Scientist: What surface does this minibinder cover on its target, a DUF2442 domain-containing protein from Saprospiraceae?

The target sequence is MELIWLIKVEYVEDYKLKLFFNDNTIGIVDLRASFHGPIFEPLKEIEYFRKFKLNSWTVEWPNGADFSPEFLHSLAVQNKVELVNK

The starting binder is GIEMRSGPYNQLIFDIYDKNGNLIRQIDLTIDADKAPPEIIKKYKEFQDKLYELMKEIQLSGGDEKLEKKVLKEIEKAKKFVKEVRKLLSQ

Structure prediction before any mutation:
Amino acid sequence: MELIWLIKVEYVEDYKLKLFFNDNTIGIVDLRASFHGPIFEPLKEIEYFRKFKLNSWTVEWPNGADFSPEFLHSLAVQNKVELVNK
Amino acid sequence: GIEMRSGPYNQLIFDIYDKNGNLIRQIDLTIDADKAPPEIIKKYKEFQDKLYELMKEIQLSGGDEKLEKKVLKEIEKAKKFVKEVRKLLSQ
């Protein structure tokens, strides 16, 4: 079974979020390039972007915008975020 | 079995498989969130949340016939709602 959901979300900087998934994947995603369509336009304003909240399965914004956990997971894996000493 | 895909950009799709792993039904509950009024979006997200919670329960329990039947009932309720929404938005 491969249902993926977010269990924790932390703000990092700019349009970047640190995402924690139920499969123990942890990654930082940059959502700047993902704001496609009118429902995402408010997120381009950083103060609005920072109003994200974790619901029971993903991150969402006050106007109802969200991203699927599958999409966010693919970004997190693609960026290969590894918690190494920086 | 039943698989839920919430896909990029507000997709909500259910794939139903037989015991041999063949896809036998696909139910697309996606709506155009850019055109939907806030009260429609709110109710739609209530369906998403309930369906997601049930699917999480199925996964955590390792599969459960009663839970799958509950999901199918909720899918039918959501399907009726989505049908009306699509009618409204096509005007």
């Amino acid at each position: 079974m491969e249902l993926i959901w977010l269990i924790k979300v932390e703000y990092v900087e700019d349009y970047k979020l640190k995402l924690f998934f139920n499969d123990n994947t942890i990654g930082i995603v940059d959502l700047r390039a993902s704001f496609h369509g009118p429902i995402f336009e408010p997120l381009k304003e950083i103060e609005y972007f920072r109003k994200f909240k974790l619901n029971s399965w993903t991150v969402e914004w006050p106007n109802g915008a969200d991203f699927s956990p599958e999409f966010l997971h693919s970004l997190a894996v693609q960026n290969k975020v590894e918690l190494v000493n920086k | 079995g039943i698989e839920m895909r919430s896909g990029p950009y507000n997709q909500l799709i259910f794939d139903i498989y037989d015991k041999n792993g063949n896809l036998i039904r696909q139910i697309d509950l996606t709506i155009d969130a850019d055109k939907a009024p806030p009260e429609i979006i709110k109710k739609y997200k209530e369906f998403q949340d309930k369906l997601y919670e049930l699917m999480k329960e199925i996964q955590l329990s390792g599969g459960d016939e009663k839970l799958e039947k509950k999901v199918l009932k909720e899918i039918e309720k959501a399907k009726k709602f989505v049908k009306e929404v699509r009618k409204l938005l096509s005007q």

Colleague: Mostly loops, with parts of short helices. The target offers hydrophobic side chains at Leu3, Trp5, Ile39 and Trp57, serines at 56 and 68, and acidic Glu60 and Asp66. The binder meets them mainly with its first helix and two loops. All structures and binding effects here are computed, with nothing measured experimentally.

Scientist: Each step alters the best design so far and is compared with it. What does p.Tyr52Met + p.Glu53Gln do in the binder's first helix?

Colleague: Predicted affinity is essentially unchanged, so neither replacement is kept. Methionine still rests against target Leu3 and Trp57 but loses tyrosine's hydrogen bond to the Ile4 backbone. Gln53 gives up a hydrogen bond to target Ser56. Those bonds seem dispensable here.

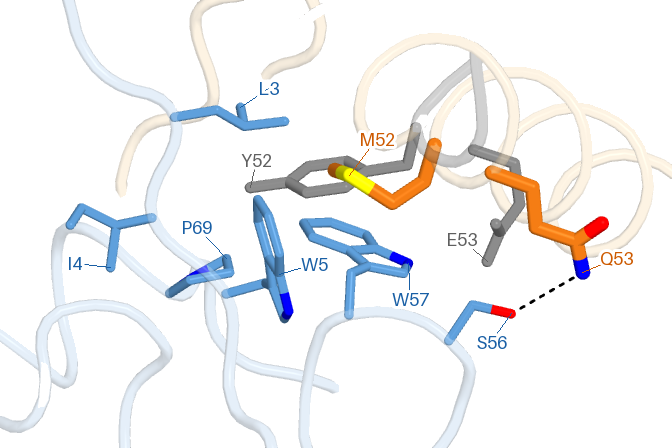
Replacements p.Tyr52Met + p.Glu53Gln near target Leu3, Ser56 and Trp57, with old side chains gray, new ones orange and target residues blue. Each close-up shows one of several predicted models, with close polar atoms joined by dashes; the description keeps to bonds found in a majority of the models.

Scientist: And p.Lys45Ile, in the same helix?

Colleague: Predicted affinity falls. Lys45 forms salt bridges with target Glu60 and Asp66 and lies against Gly64. Isoleucine cannot pair with those acids, which may explain why the variant has no reliable placement.

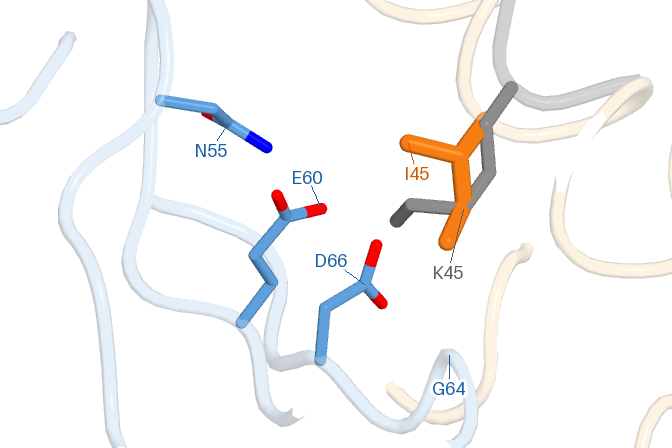
Replacement p.Lys45Ile beside target Glu60, Gly64 and Asp66.

Scientist: What about p.Ile41Gln + p.Lys45Trp?

Colleague: The pair is expected to reduce affinity greatly. Binder Ile41 only grazes target Ile39, Asn63 and Gly64, while tryptophan removes the charge facing Glu60 and Asp66. Losing lysine is a plausible cause, but the pose is uncertain and Gln41 could contribute.

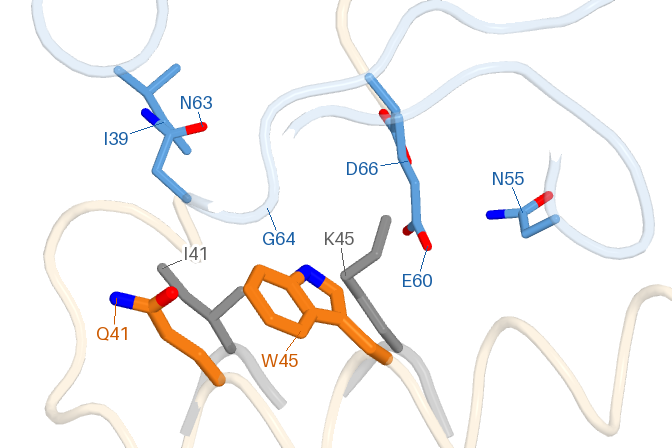
Replacements p.Ile41Gln + p.Lys45Trp, overlaid on the earlier pose, near target Ile39, Glu60 and Asp66.

Scientist: How does p.Ala33Val + p.Asp49Asn fare?

Colleague: Predicted affinity rises sharply, and both are carried forward. In a binder loop, valine nestles against target Ile39, which alanine scarcely reached. In the helix, Asn49 keeps the hydrogen bond to target Ser56 while shedding a negative charge near an acidic surface. Either could account for the gain.

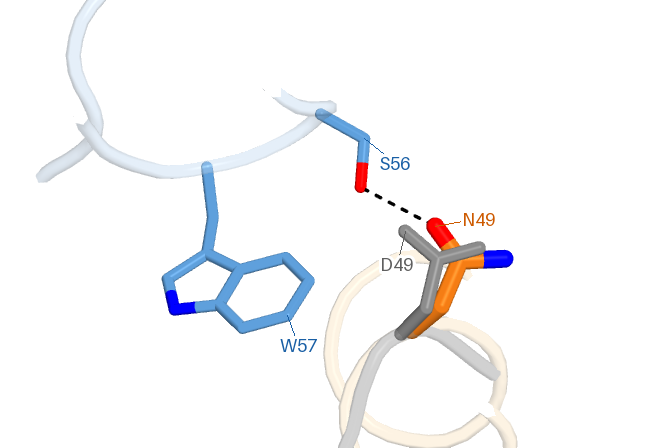
Replacement p.Asp49Asn beside target Ser56 and Trp57.

Scientist: Then p.Gln48Lys + p.Lys69Glu?

Colleague: Predicted affinity increases greatly, making this the best design so far. Lys48 keeps glutamine's contact with target Trp57 and adds a salt bridge to Asp66. Binder Ser6 and Gly7 gain hydrogen bonds to target Ser68 and Glu70, respectively. Binder position 69, in the second helix, has no lasting contact either way. Lys48 is the likelier explanation, though it isn't isolated.

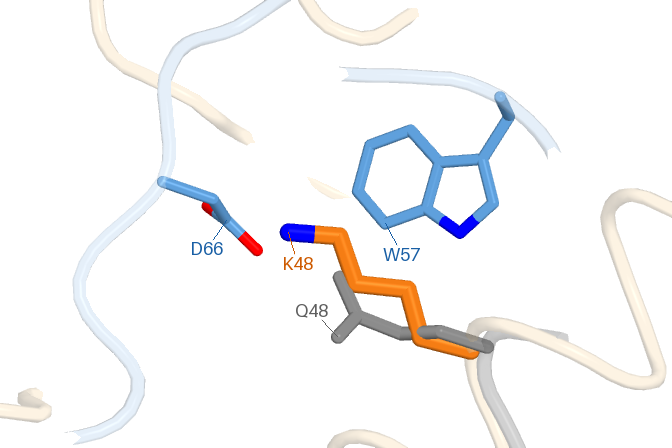
Replacement p.Gln48Lys beside target Trp57 and Asp66.

Scientist: What follows from p.Val33Glu + p.Lys48Gln?

Colleague: This variant is much less likely to bind, by the model. Glu33 trades hydrophobic contact with target Ile39 for a position near the like-charged Asp66. Gln48 still touches target Trp57 but loses the salt bridge. Both changes plausibly worsen the charge match.

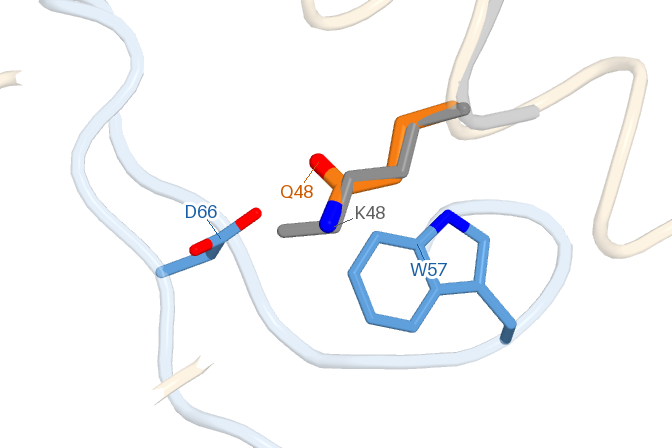
Replacement p.Lys48Gln beside target Trp57 and Asp66.

Scientist: And p.Glu53Gln + p.Lys56Arg?

Colleague: Predicted affinity drops steeply. Like lysine, Arg56 lies against target Trp5 and hydrogen-bonds to the Ser56 backbone, while binder position 53 stays marginal. Those contacts don't explain the result, although binder Ser6 loses a hydrogen bond to target Glu70.

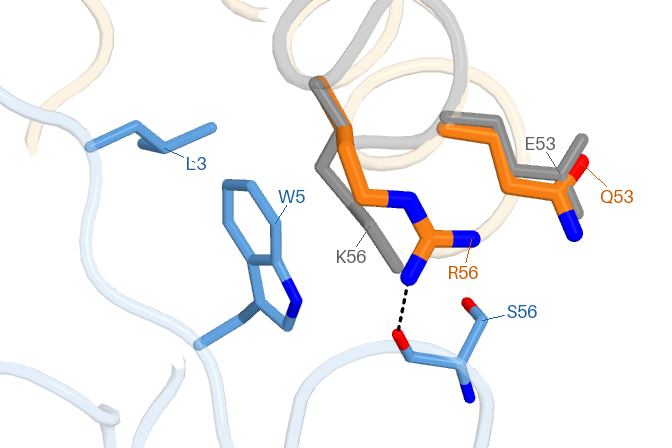
Replacements p.Glu53Gln + p.Lys56Arg near target Leu3, Trp5 and Ser56.

Scientist: What does p.Asp34Trp do in the binder's loop?

Colleague: It is expected to reduce affinity. Asp34 sits against target Gly37 and Pro38 and hydrogen-bonds to the Ile39 backbone. Tryptophan touches Pro38 and Ile39 but lacks that bond, suggesting that hydrophobic bulk cannot substitute for it.

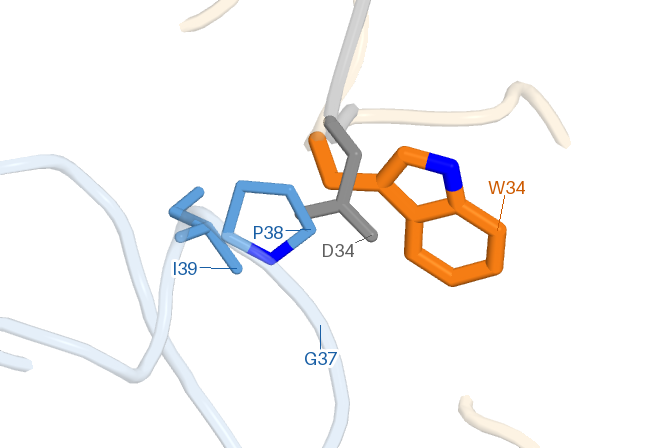
Replacement p.Asp34Trp beside target Gly37, Pro38 and Ile39.

Scientist: How about p.Met4Phe + p.Pro8Ser?

Colleague: There is a large decrease in predicted affinity. On the binder's first strand, phenylalanine contacts target Leu3 as methionine did. Position 8 goes from brushing target Phe71 to brushing Ser68, and binder Ser6 and Asn10 lose hydrogen bonds to target Ser68 and Asp66. Removing proline might loosen this loop, but the replacements aren't separated.

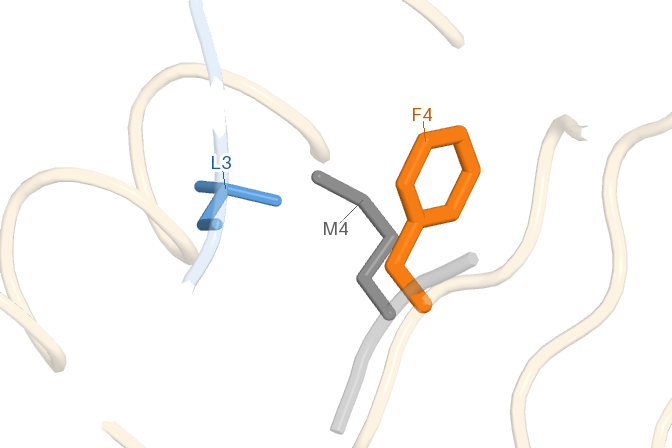
Replacement p.Met4Phe beside target Leu3.

Scientist: And p.Glu3Thr + p.Lys45Pro?

Colleague: Predicted affinity falls a long way. Binder position 3 loses only a faint contact with target Met1. Pro45, however, forfeits the salt bridges to target Glu60 and Asp66 and a hydrogen bond to the Gly64 backbone. Proline also tends to disrupt helices, making it the stronger suspect.

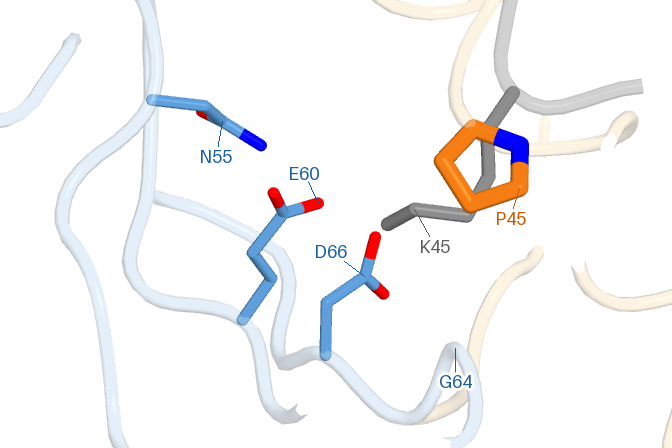
Replacement p.Lys45Pro beside target Glu60, Gly64 and Asp66.

Scientist: What happens with p.Asp34Glu + p.Lys48His?

Colleague: By the model, binding becomes far less likely. Glu34 stays against target Gly37 and Pro38 but misses the Ile39 backbone bond, perhaps because it is longer. His48, usually uncharged, keeps contact with target Trp57 without the Asp66 salt bridge. Either loss could matter.

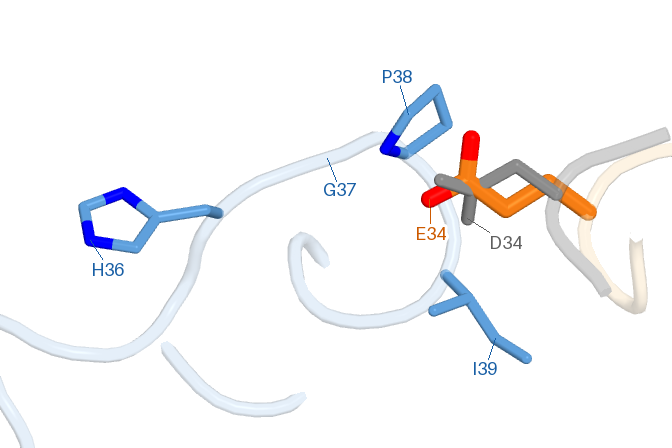
Replacement p.Asp34Glu beside target Gly37, Pro38 and Ile39.

Scientist: What about p.Glu3Trp + p.Gly7Gln?

Colleague: Predicted affinity decreases. Trp3 makes fuller contact with target Met1, and Gln7 leans on Glu70 while keeping its backbone bond there. But glycine's backbone bond to target Ser68 disappears, as do binder Ser6's contacts with that residue. The loop may fit best with glycine, though Trp3 could share the blame.

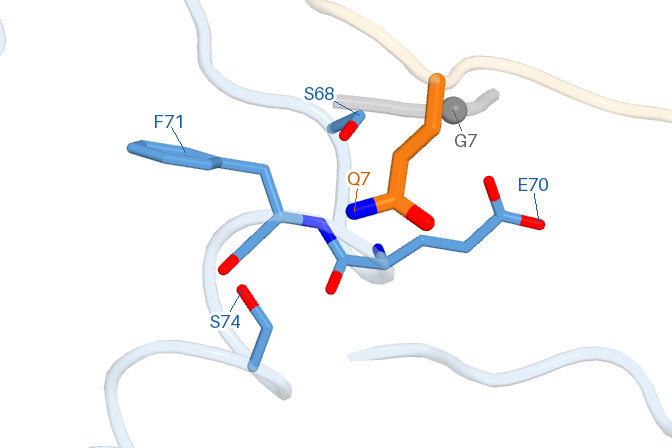
Replacement p.Gly7Gln near target Ser68, Glu70 and Phe71.

Scientist: And p.Lys48Trp alone?

Colleague: It is expected to reduce affinity substantially. Tryptophan contacts target Trp57 and Ser68, but the Asp66 salt bridge goes, along with binder Asn10's hydrogen bonds to Asp66. A slender, positive side chain apparently suits this spot better than a broad ring.

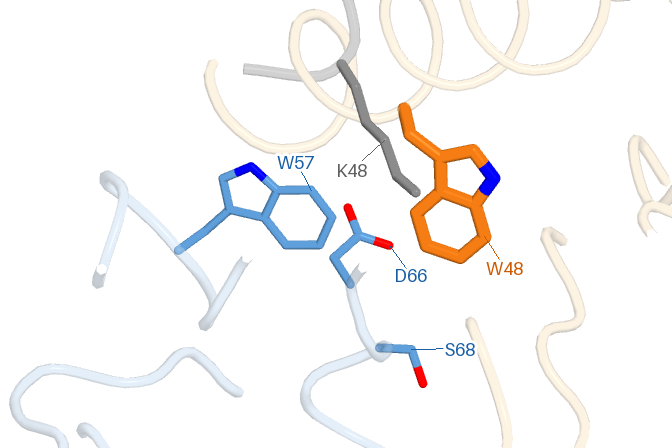
Replacement p.Lys48Trp beside target Trp57, Asp66 and Ser68.

Scientist: What does p.Leu60Ile do, further along that helix?

Colleague: Predicted affinity rises, and the replacement is kept. Leucine lay against target Trp5, whereas isoleucine has no persistent target contact. Elsewhere, binder Asn10 gains a hydrogen bond to the backbone of target Ser68. A subtle repositioning may help, but the local contacts don't explain the gain.

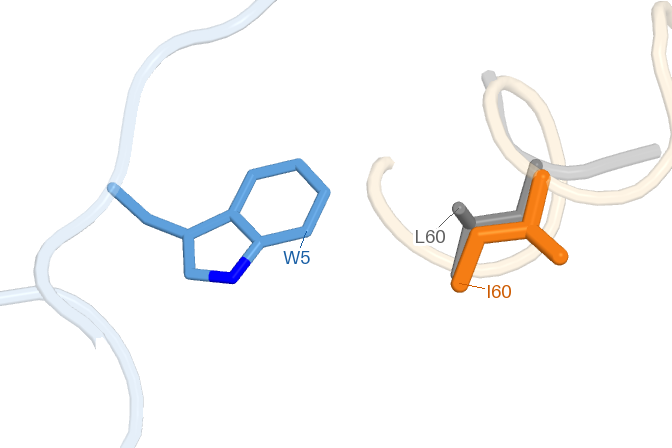
Replacement p.Leu60Ile near target Trp5.

Scientist: How does p.Pro8Gly + p.Asn49His fare?

Colleague: Predicted affinity decreases sharply. His49 retains the hydrogen bond to target Ser56 but loses asparagine's contact with Trp57. Gly8 swaps a faint contact with target Phe71 for a backbone bond to Ser68, while binder Ser6's contacts rearrange. A looser loop or a poorer fit at 49 could be responsible.

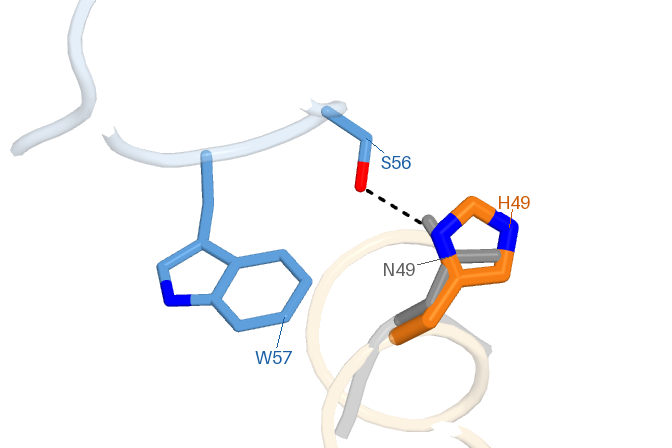
Replacement p.Asn49His beside target Ser56 and Trp57.

Scientist: And p.Pro8Ile + p.Gln59Arg?

Colleague: The variant is less likely to bind, by the model. Ile8 meets target Phe71 more fully than proline did. Arg59 gains a salt bridge to target Glu2 and contact with Trp5, but loses glutamine's contact and backbone hydrogen bond with Leu3. Binder Met4 also leaves target Leu3, so the new contacts may not repay those lost.

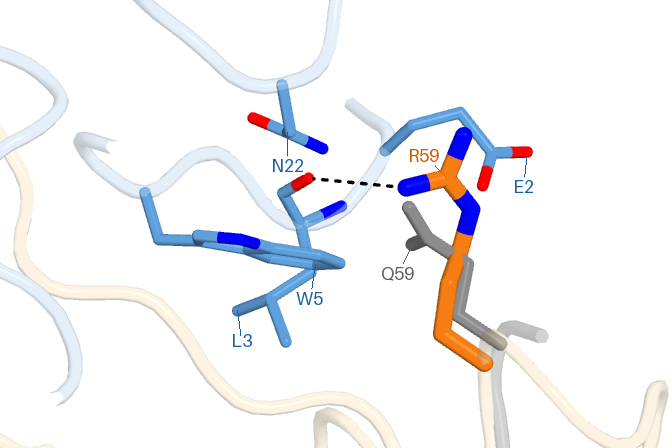
Replacement p.Gln59Arg near target Glu2, Leu3 and Trp5.

Scientist: What about p.Lys48Glu + p.Tyr52Met?

Colleague: Predicted affinity falls steeply. Lys48 and Tyr52 both lay against target Trp57, with tyrosine also reaching Leu3 and Pro69, but the variant cannot be placed with confidence. Methionine was tolerated in an earlier background, so repulsion between Glu48 and target Asp66 is the likelier cause, though unproven.

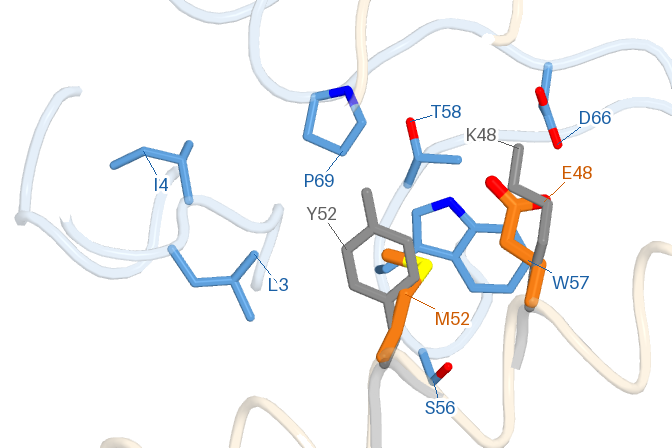
Replacements p.Lys48Glu + p.Tyr52Met, overlaid on the earlier pose, near target Leu3, Trp57 and Asp66.

Scientist: Which design comes out best overall?

Colleague: The one carrying p.Ala33Val + p.Gln48Lys + p.Asp49Asn + p.Leu60Ile + p.Lys69Glu. Its predicted affinity is far above the starting binder's, and its interface is modelled with confidence.

Its sequence is GIEMRSGPYNQLIFDIYDKNGNLIRQIDLTIDVDKAPPEIIKKYKEFKNKLYELMKEIQISGGDEKLEEKVLKEIEKAKKFVKEVRKLLSQ

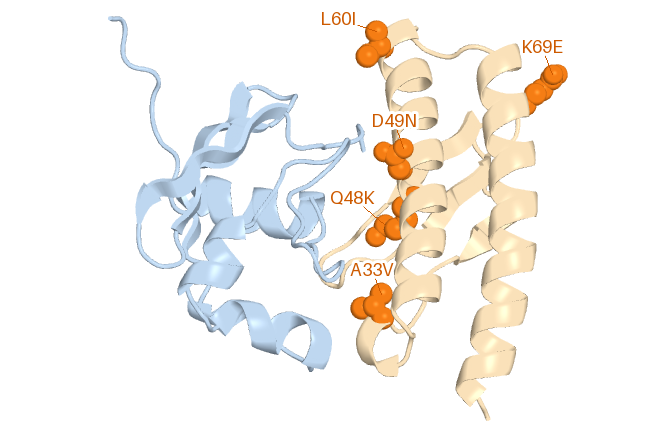
The final complex, with the target pale blue, the binder pale orange and side chains that differ from the start as orange spheres.

Scientist: So what does this target want from a binder?

Colleague: The predictions favor positive charge facing its acidic patch. Binder Lys45 pairs with target Glu60 and Asp66. Binder Lys48 lies against target Trp57 and is preferred there, although its Asp66 salt bridge is absent from the final model.

They also favor compact side chains at the target's Ile39: binder Val33 for hydrophobic contact and Asp34 for the backbone hydrogen bond. Along the binder helix, neutral Asn49 bonds to target Ser56, Tyr52 covers Leu3 and Trp57, Lys56 meets Trp5, and Gln59 bonds to the Leu3 backbone. Isoleucine is preferred to leucine at binder position 60, for unclear reasons. Binder Ser6, Gly7 and Asn10 supply hydrogen bonds around target Asp66, Ser68 and Glu70, and every variant replacing the neighboring Pro8 fared worse, always with another replacement alongside.

The predictions argue against removing the charge at binder position 45 or 48, placing acids near target Asp66, and trading backbone hydrogen bonds for bulk.